# Side-chain replacements in a minibinder for a cytidylyltransferase

The target is 2-C-methyl-D-erythritol 4-phosphate cytidylyltransferase from a Deltaproteobacteria bacterium, an enzyme of isoprenoid precursor synthesis; the sequence used may be only one domain of it. The site comprises the opening strand of that sequence, the loop that follows, and nearby helices and loops.

Target sequence: MIHDGARPFVSPALIERCIESADRNGAVVVGLPVQDTIKVVSDDHRVLSTPDRKAIWEIQTPQAFRRELIVKAHDRAVREGFTATDDAMLVEQMGKPVWVIDGEKTNMKITMPEDLWLAEAMIREGRIP

Starting binder, 84 residues: RRRLLRFLRADGEERGDGDVAIYRYDDRIVLAVSRPSPAALAAVRAFLEEEFGADNDAITDYALRVARDFLEKHPDSVLVLRSR

Computed backbone of the complex, before any changes:
Amino acid sequence: MIHDGARPFVSPALIERCIESADRNGAVVVGLPVQDTIKVVSDDHRVLSTPDRKAIWEIQTPQAFRRELIVKAHDRAVREGFTATDDAMLVEQMGKPVWVIDGEKTNMKITMPEDLWLAEAMIREGRIP
Amino acid sequence: RRRLLRFLRADGEERGDGDVAIYRYDDRIVLAVSRPSPAALAAVRAFLEEEFGADNDAITDYALRVARDFLEKHPDSVLVLRSR
Repeated sequence: MIHDGARPFVSPALIERCIESADRNGAVVVGLPVQDTIKVVSDDHRVLSTPDRKAIWEIQTPQAFRRELIVKAHDRAVREGFTATDDAMLVEQMGKPVWVIDGEKTNMKITMPEDLWLAEAMIREGRIP
Repeated sequence: RRRLLRFLRADGEERGDGDVAIYRYDDRIVLAVSRPSPAALAAVRAFLEEEFGADNDAITDYALRVARDFLEKHPDSVLVLRSR
């Protein structure tokens, strides 16, 4: 199971769903459908289209894989010189399916100092899973 | 099982009795652990303290408990943590 260290509030329940899905399906990521409208924009900042946001997901961690599958994906990526934004993309490049399960809004990534204030407030208010 | 570095880049340093691997990938620290041994849990705590800072013990304590619970429940699984 691969996880961002900056996501401290991953729930035990989400972890179990992730492991169960990986056992069943081989490769799983965690995500939520985007809440904001998404625009495709040209290099000169012109709006090109508005895709259906129900089909667009923001991906979190954990990401879970059968060991043999992710090892093969990394070996192939090294051999072919492919780079990816996440480990799931390496599995996609092998032509293998990757599934998504519903994430949690509380599974936030701490990237800025103000995120620490929010994280401490969530602990204090009992809003963590 | 004990092939913690095989699907990760081999730039890392292994610690303990093979339960822990630490390495650098794409300017990030990656920690791989396979058991909730004292050495592994100490490595996870140190990783989380670096991630969140020494003044955020409540966040670190929570995340460490979740990591320990995972490792105890899933002895055949490997936990891989990536720094920001």

Every structure and outcome here comes from calculation, and none from a laboratory measurement. Each candidate makes replacements in the best binder so far, the incumbent, and is compared with it.

## V66I

Problem: What does V66I, in the binder's second helix, do?

Solution: Predicted binding is essentially unchanged. Val66 only grazes target Val10 and Ile15, while isoleucine packs against target Pro12. The extra carbon brings no clear benefit, and the starting design remains the incumbent.

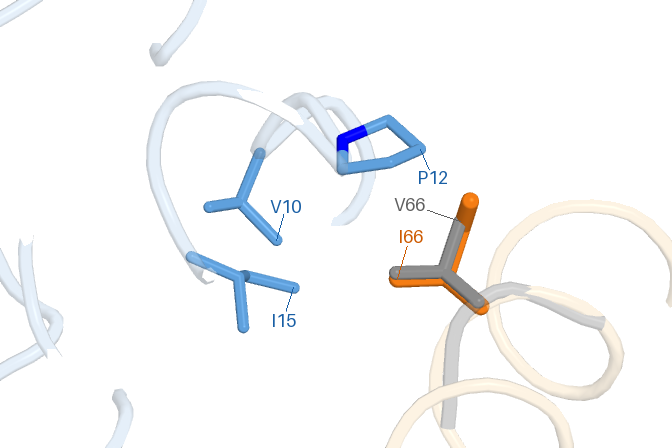
V66I near target Val10, Pro12 and Ile15, with the old side chain gray, the new one orange and target residues blue. In every panel, a dashed line is a polar contact in that particular model; the discussion ignores those that don't recur across predictions.

## E51F

Problem: How does E51F, in the first helix, fare?

Solution: It is predicted to impair binding and is dropped. Both side chains rest against target Gly5 and Ala6, but only glutamate hydrogen-bonds to the Ala6 backbone. Phenylalanine has no polar group to offer, which probably explains the loss.

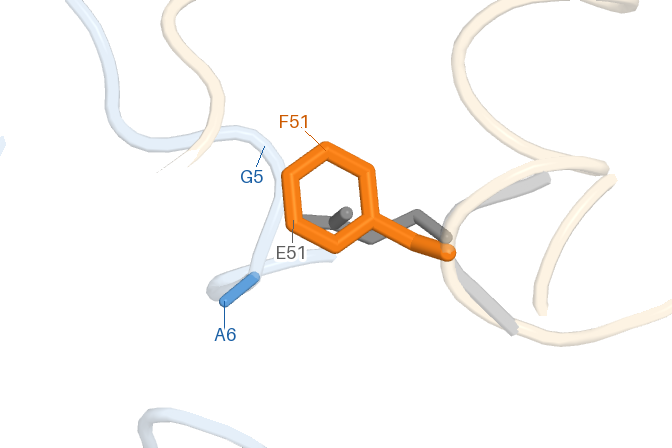
E51F beside target Gly5 and Ala6.

## L79I

Problem: Does L79I, in the fourth strand, matter?

Solution: The result is a large predicted loss, so leucine stays. Either residue only brushes target Met1, and direct contacts explain little. Binder His74 does lose its packing on target Ile19, so branching nearer the backbone may disturb how the binder sits.

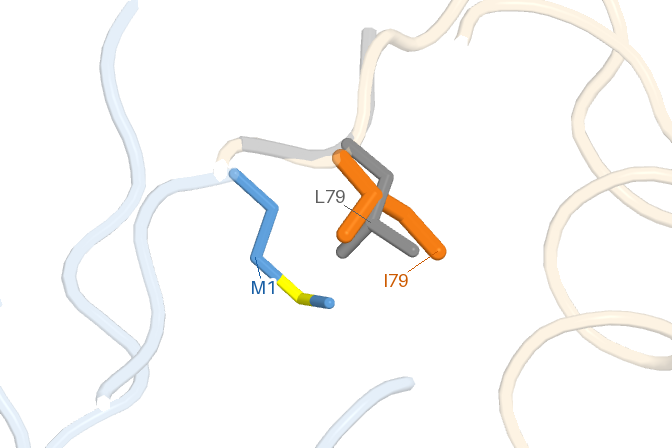
L79I beside target Met1.

## R82K

Problem: What follows from R82K, later in that strand?

Solution: It is predicted to improve binding, and this candidate becomes the incumbent. Like arginine, lysine packs on target Ile2, forms a salt bridge with Asp87 and makes backbone hydrogen bonds with His3 and Gly5. The unchanged contacts leave the gain unexplained.

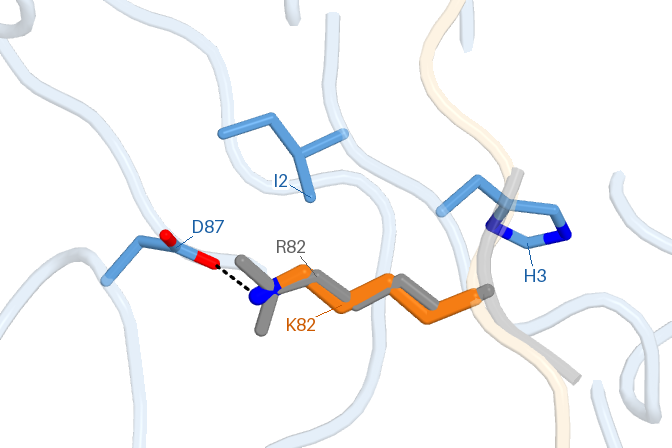
R82K with target Ile2, His3 and Asp87.

## E51D+K82V

Problem: What happens when E51D+K82V shortens side chains in the first helix and fourth strand?

Solution: The pair is expected to reduce affinity and is discarded. Asp51 barely reaches target Gly5 and Ala6 and lacks glutamate's hydrogen bond. Val82 keeps the backbone pairing but gives up target Ile2 and Asp87. Either replacement could be responsible.

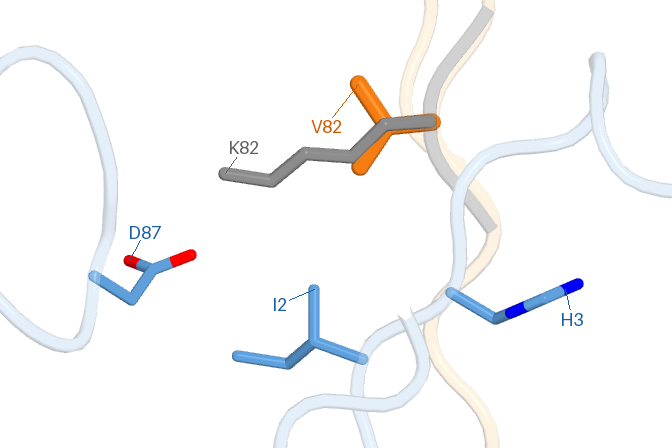
K82V with target Ile2, His3 and Asp87.

## S77A

Problem: What is the effect of S77A, in the loop before the fourth strand?

Solution: The calculation is indifferent, and the incumbent stands. Serine only skims target Ile19 and Arg67, and alanine makes no lasting contact. The hydroxyl appears dispensable.

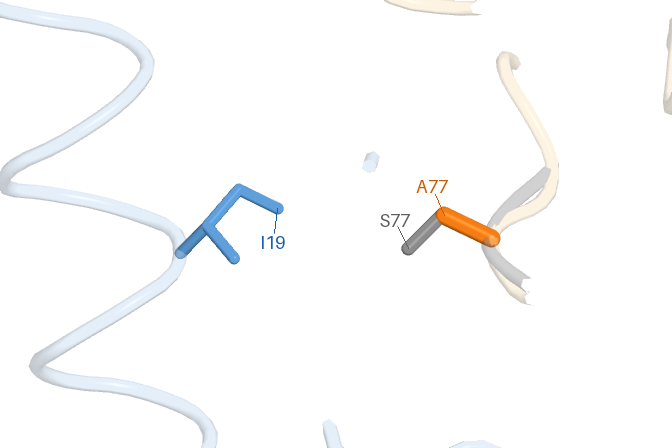
S77A near target Ile19.

## Y62L+V66T

Problem: How does the second helix respond to Y62L+V66T?

Solution: Predicted binding holds level, so neither is adopted. Tyr62 packs on target Pro8, Phe9 and Ile128 and hydrogen-bonds to the Pro129 backbone; leucine keeps Phe9 and finds Ile123. Thr66, like valine, grazes target Val10 and Ile15. Binder Lys73 gains a salt bridge with target Glu16, so gains may offset losses.

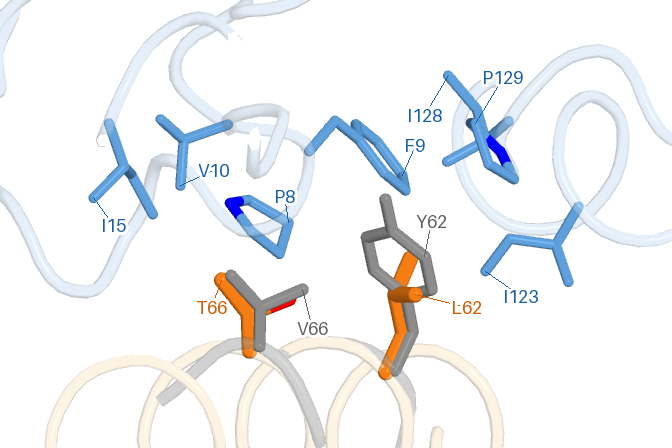
Y62L+V66T among target Pro8, Phe9, Val10, Ile15, Ile123, Ile128 and Pro129.

## F70I

Problem: What comes of F70I, further along the second helix?

Solution: It is predicted to diminish binding sharply and is rejected. Phe70 spans a hydrophobic patch formed by target Met1, Ile15 and Ile19. Isoleucine loses Ile19, suggesting that it is too small to cover the patch.

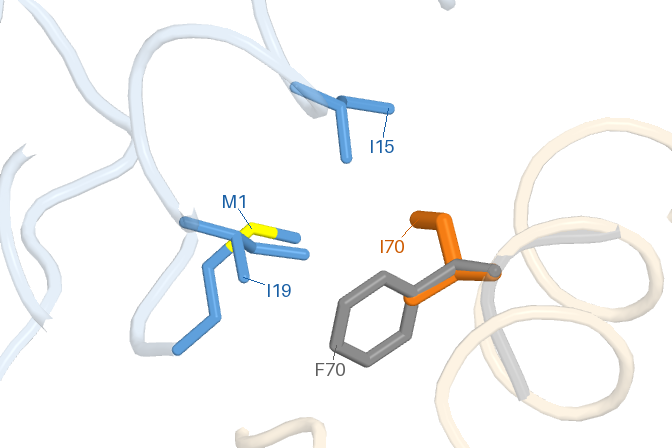
F70I facing target Met1, Ile15 and Ile19.

## F70H

Problem: And what of F70H at the same position?

Solution: The calculation strongly disfavors it, so Phe70 remains. Histidine still touches target Met1, Ile15 and Ile19, but brings polar nitrogens to a greasy surface. Together, the two replacements suggest that this position needs both size and hydrophobicity.

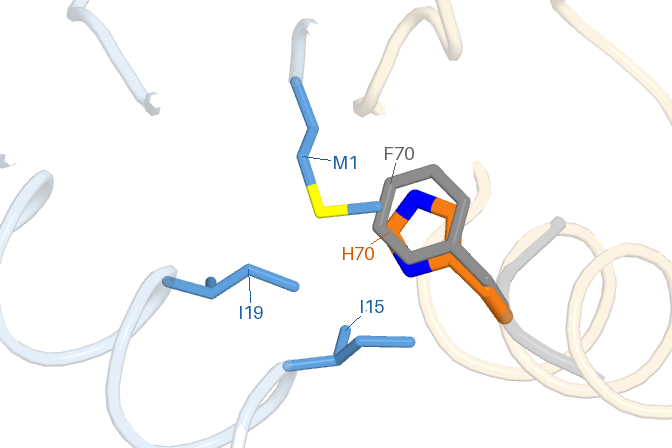
F70H facing target Met1, Ile15 and Ile19.

## F7P

Problem: What does F7P do in the binder's opening loop?

Solution: Expected affinity hardly moves, and the incumbent is kept. Phe7 lies against target Ile70, Val71 and His74, whereas proline has no steady partner. This packing seems to contribute little, despite the size of the ring.

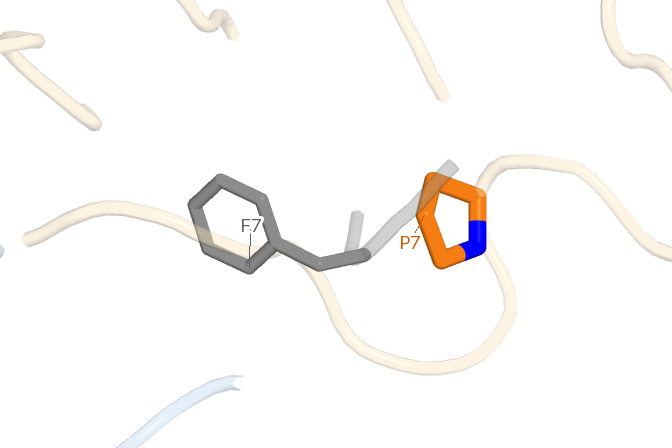
F7P, with the old binder laid onto the new pose and no target residue close enough to draw.

## N56Y

Problem: How does N56Y, just before the second helix, compare?

Solution: There is no clear predicted change, and asparagine stays. It barely meets target Leu116, while tyrosine packs on Leu116, Trp117 and Glu120 and hydrogen-bonds to Trp117. Added contact does not necessarily improve a prediction.

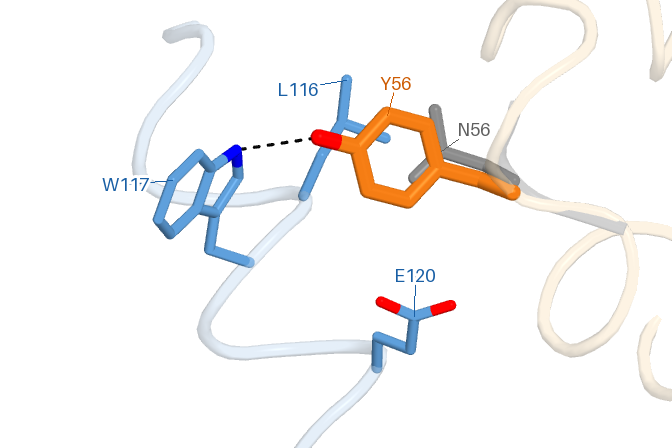
N56Y with target Leu116, Trp117 and Glu120.

## S77I

Problem: What does S77I make of the loop before the fourth strand?

Solution: It is neutral in the calculation and is not kept. Isoleucine packs on target Ile19, which serine only skims. Meanwhile, binder Leu5 gains and Phe7 loses contact with the target helix carrying Val71. Position 77 appears to tolerate varied side chains.

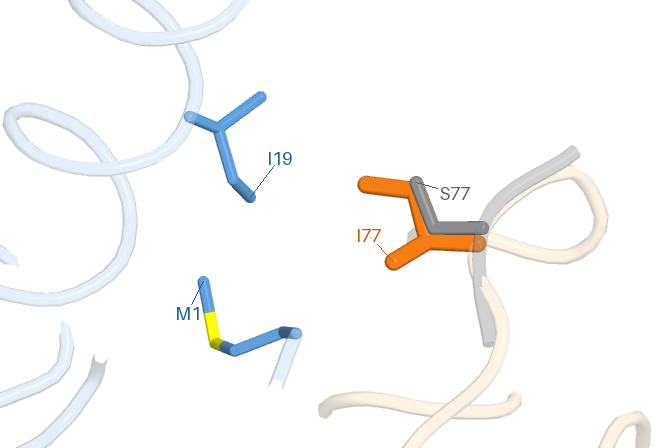
S77I near target Met1 and Ile19.

## A63E

Problem: What results from A63E, midway along the second helix?

Solution: A large predicted loss rules it out. Ala63 packs against target Pro8, and with glutamate the calculation cannot place the binder reliably. A long, charged side chain probably does not fit where a methyl group meets the target's loop.

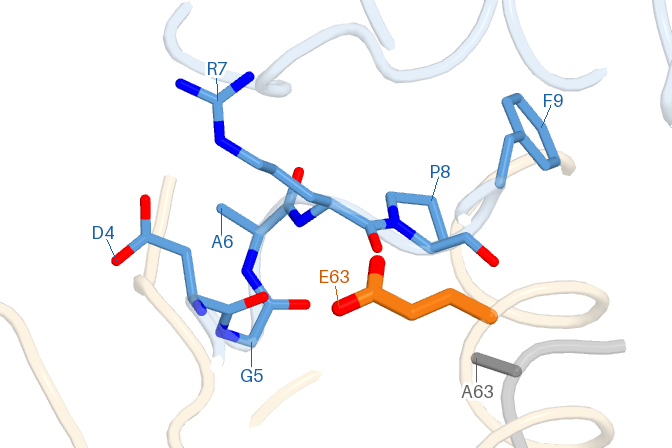
A63E laid onto the earlier design's pose, beside the target loop from Gly5 to Phe9.

## Y25H+E51F

Problem: How does Y25H+E51F, in the second strand and first helix, fare?

Solution: The calculation disfavors the pair, and the incumbent stays. Neither residue at position 25 engages the target consistently. Phe51 packs on target Gly5 and Ala6 without glutamate's hydrogen bond. Since E51F alone also gives a predicted loss, it is the likelier cause.

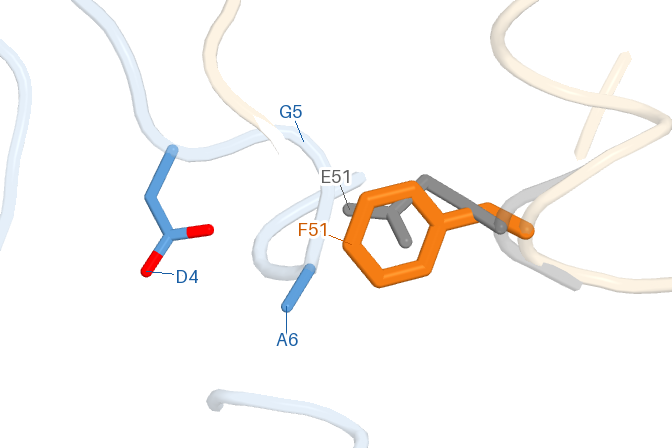
E51F near target Asp4, Gly5 and Ala6.

## R3I+L79V

Problem: What is the effect of R3I+L79V, in the opening loop and fourth strand?

Solution: The pair is expected to reduce affinity greatly and is dropped. Ile3 keeps arginine's packing on target Arg67 and adds Val71, while Val79 still only brushes target Met1. As with L79I, binder His74 loses target Ile19. That resemblance points to position 79, although R3I is not tested alone.

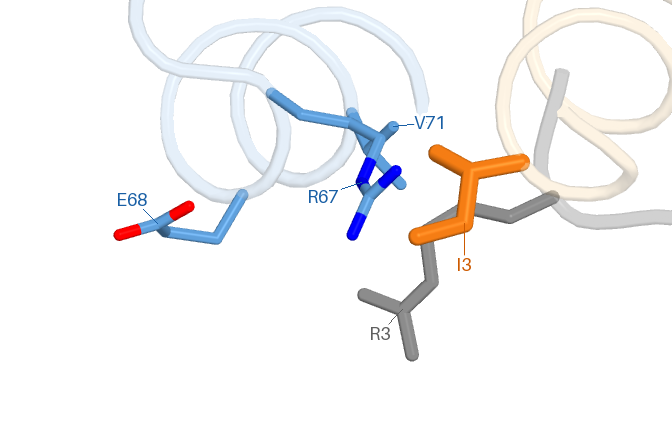
R3I with target Arg67, Glu68 and Val71.

## L81E

Problem: What does L81E do in the fourth strand?

Solution: It is predicted to impair binding severely and is rejected. Leu81 packs on target His3, whereas the glutamate candidate has no dependable modelled placement. Burying a charge beside the paired strands is a plausible cause.

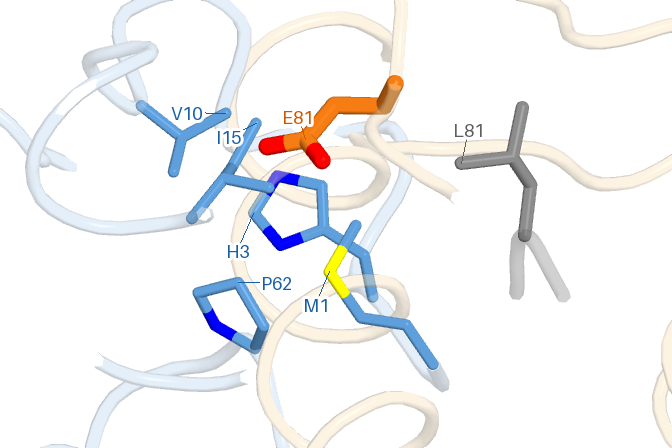
L81E laid onto the earlier design's pose, near target Met1, His3, Val10, Ile15 and Pro62.

## V66W+V78I

Problem: What follows from V66W+V78I, in the second helix and fourth strand?

Solution: The pair is predicted to boost binding and joins Lys82 in a new incumbent. Where valine only grazes the surface, Trp66 packs on target His3, Val10 and Ile15 and hydrogen-bonds to the Pro8 backbone. Ile78 keeps the backbone pairing with target Met1 and adds packing on Arg67.

Tryptophan may fill space that valine, isoleucine and threonine leave open, with its ring NH serving as a donor. Neither replacement is tested alone, however, so the gain belongs to the pair.

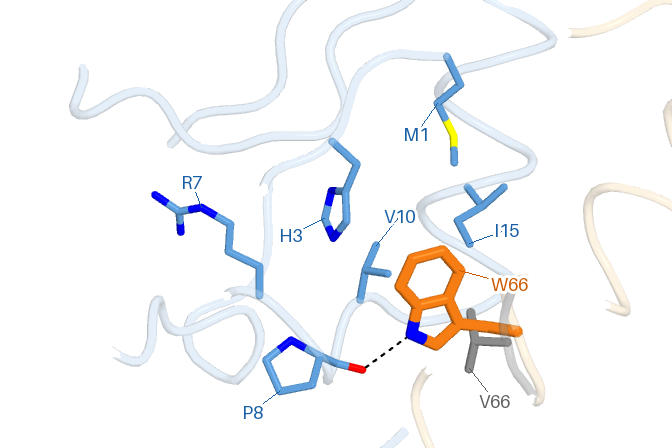
V66W among target Met1, His3, Arg7, Pro8, Val10 and Ile15.

## V20F

Problem: Does V20F, in the second strand, make a difference?

Solution: Predicted binding stays much the same, and valine is retained. Neither side chain has a steady target contact, which fits a position away from the interface.

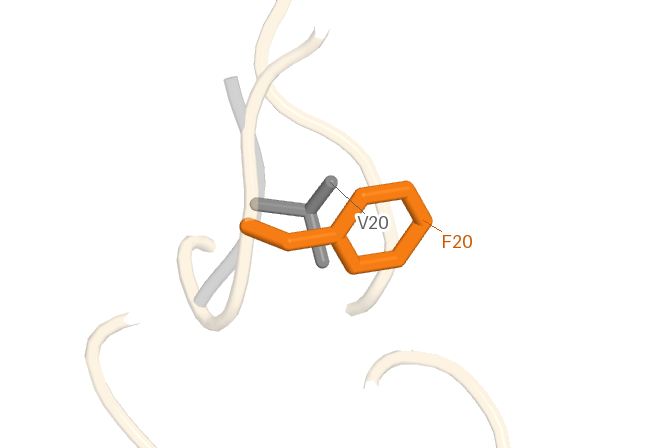
V20F, with no target residue close enough to draw.

## K82N

Problem: How does K82N, in the fourth strand, compare?

Solution: Expected affinity is about equal, so lysine stays. Asparagine keeps the backbone hydrogen bonds with target His3 and Gly5 but loses the Ile2 packing and Asp87 salt bridge. These side-chain contacts thus appear dispensable in this incumbent, and their loss may not explain the E51D+K82V result.

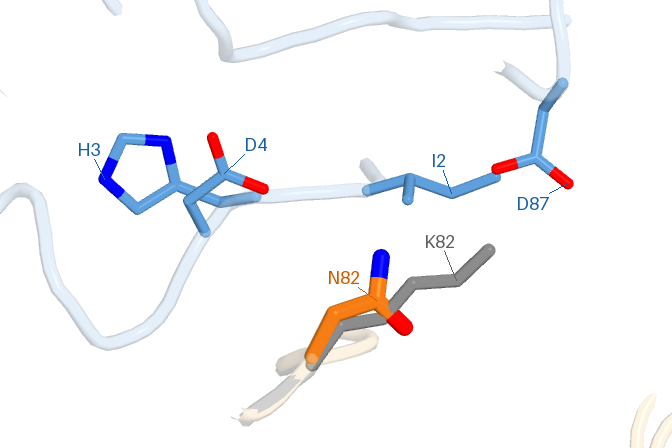
K82N with target Ile2, His3, Asp4 and Asp87.

## The resulting design and the target's preferences

The best design carries V66W+V78I+R82K. It is predicted to bind better than the starting design, with a confidently modelled interface.

Final sequence: RRRLLRFLRADGEERGDGDVAIYRYDDRIVLAVSRPSPAALAAVRAFLEEEFGADNDAITDYALRWARDFLEKHPDSILVLKSR

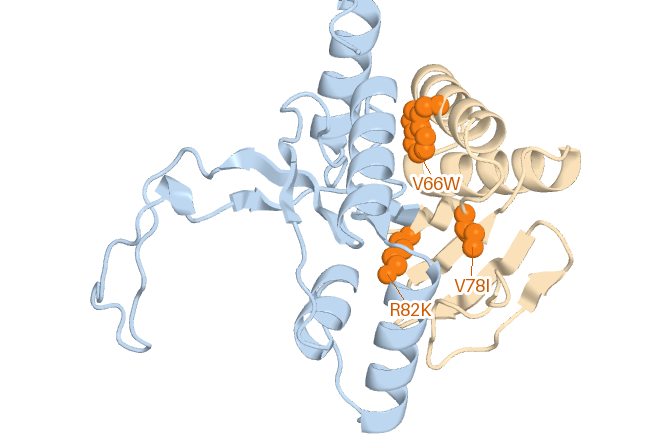
The final complex, with the target pale blue, the binder pale orange and side chains that differ from the start as orange spheres.

The modelled interface rests on strand pairing: binder Ile78, Val80 and Lys82 make backbone hydrogen bonds with target Met1, His3 and Gly5. Along this strand, the predictions favor leucine at both 79 and 81. They prefer lysine to arginine at 82, though asparagine does about as well as lysine in the final design.

On the binder's second helix, the predictions favor a small residue at 63 against target Pro8 and a large hydrophobic ring at 70 over target Met1, Ile15 and Ile19. Tryptophan at 66 is favored together with isoleucine at 78. On the first helix, they favor glutamate at 51, which reaches the target's Ala6 backbone. Binder Phe52 and Ile59 also pack around target Pro8, but are untested.

The calculations argue against glutamate at binder positions 63 and 81, a smaller or more polar residue at 70, phenylalanine at 51 and, probably, branching near the backbone at 79. They show little preference among the residues tried at 7, 20, 56 and 77, even where these add or remove contacts.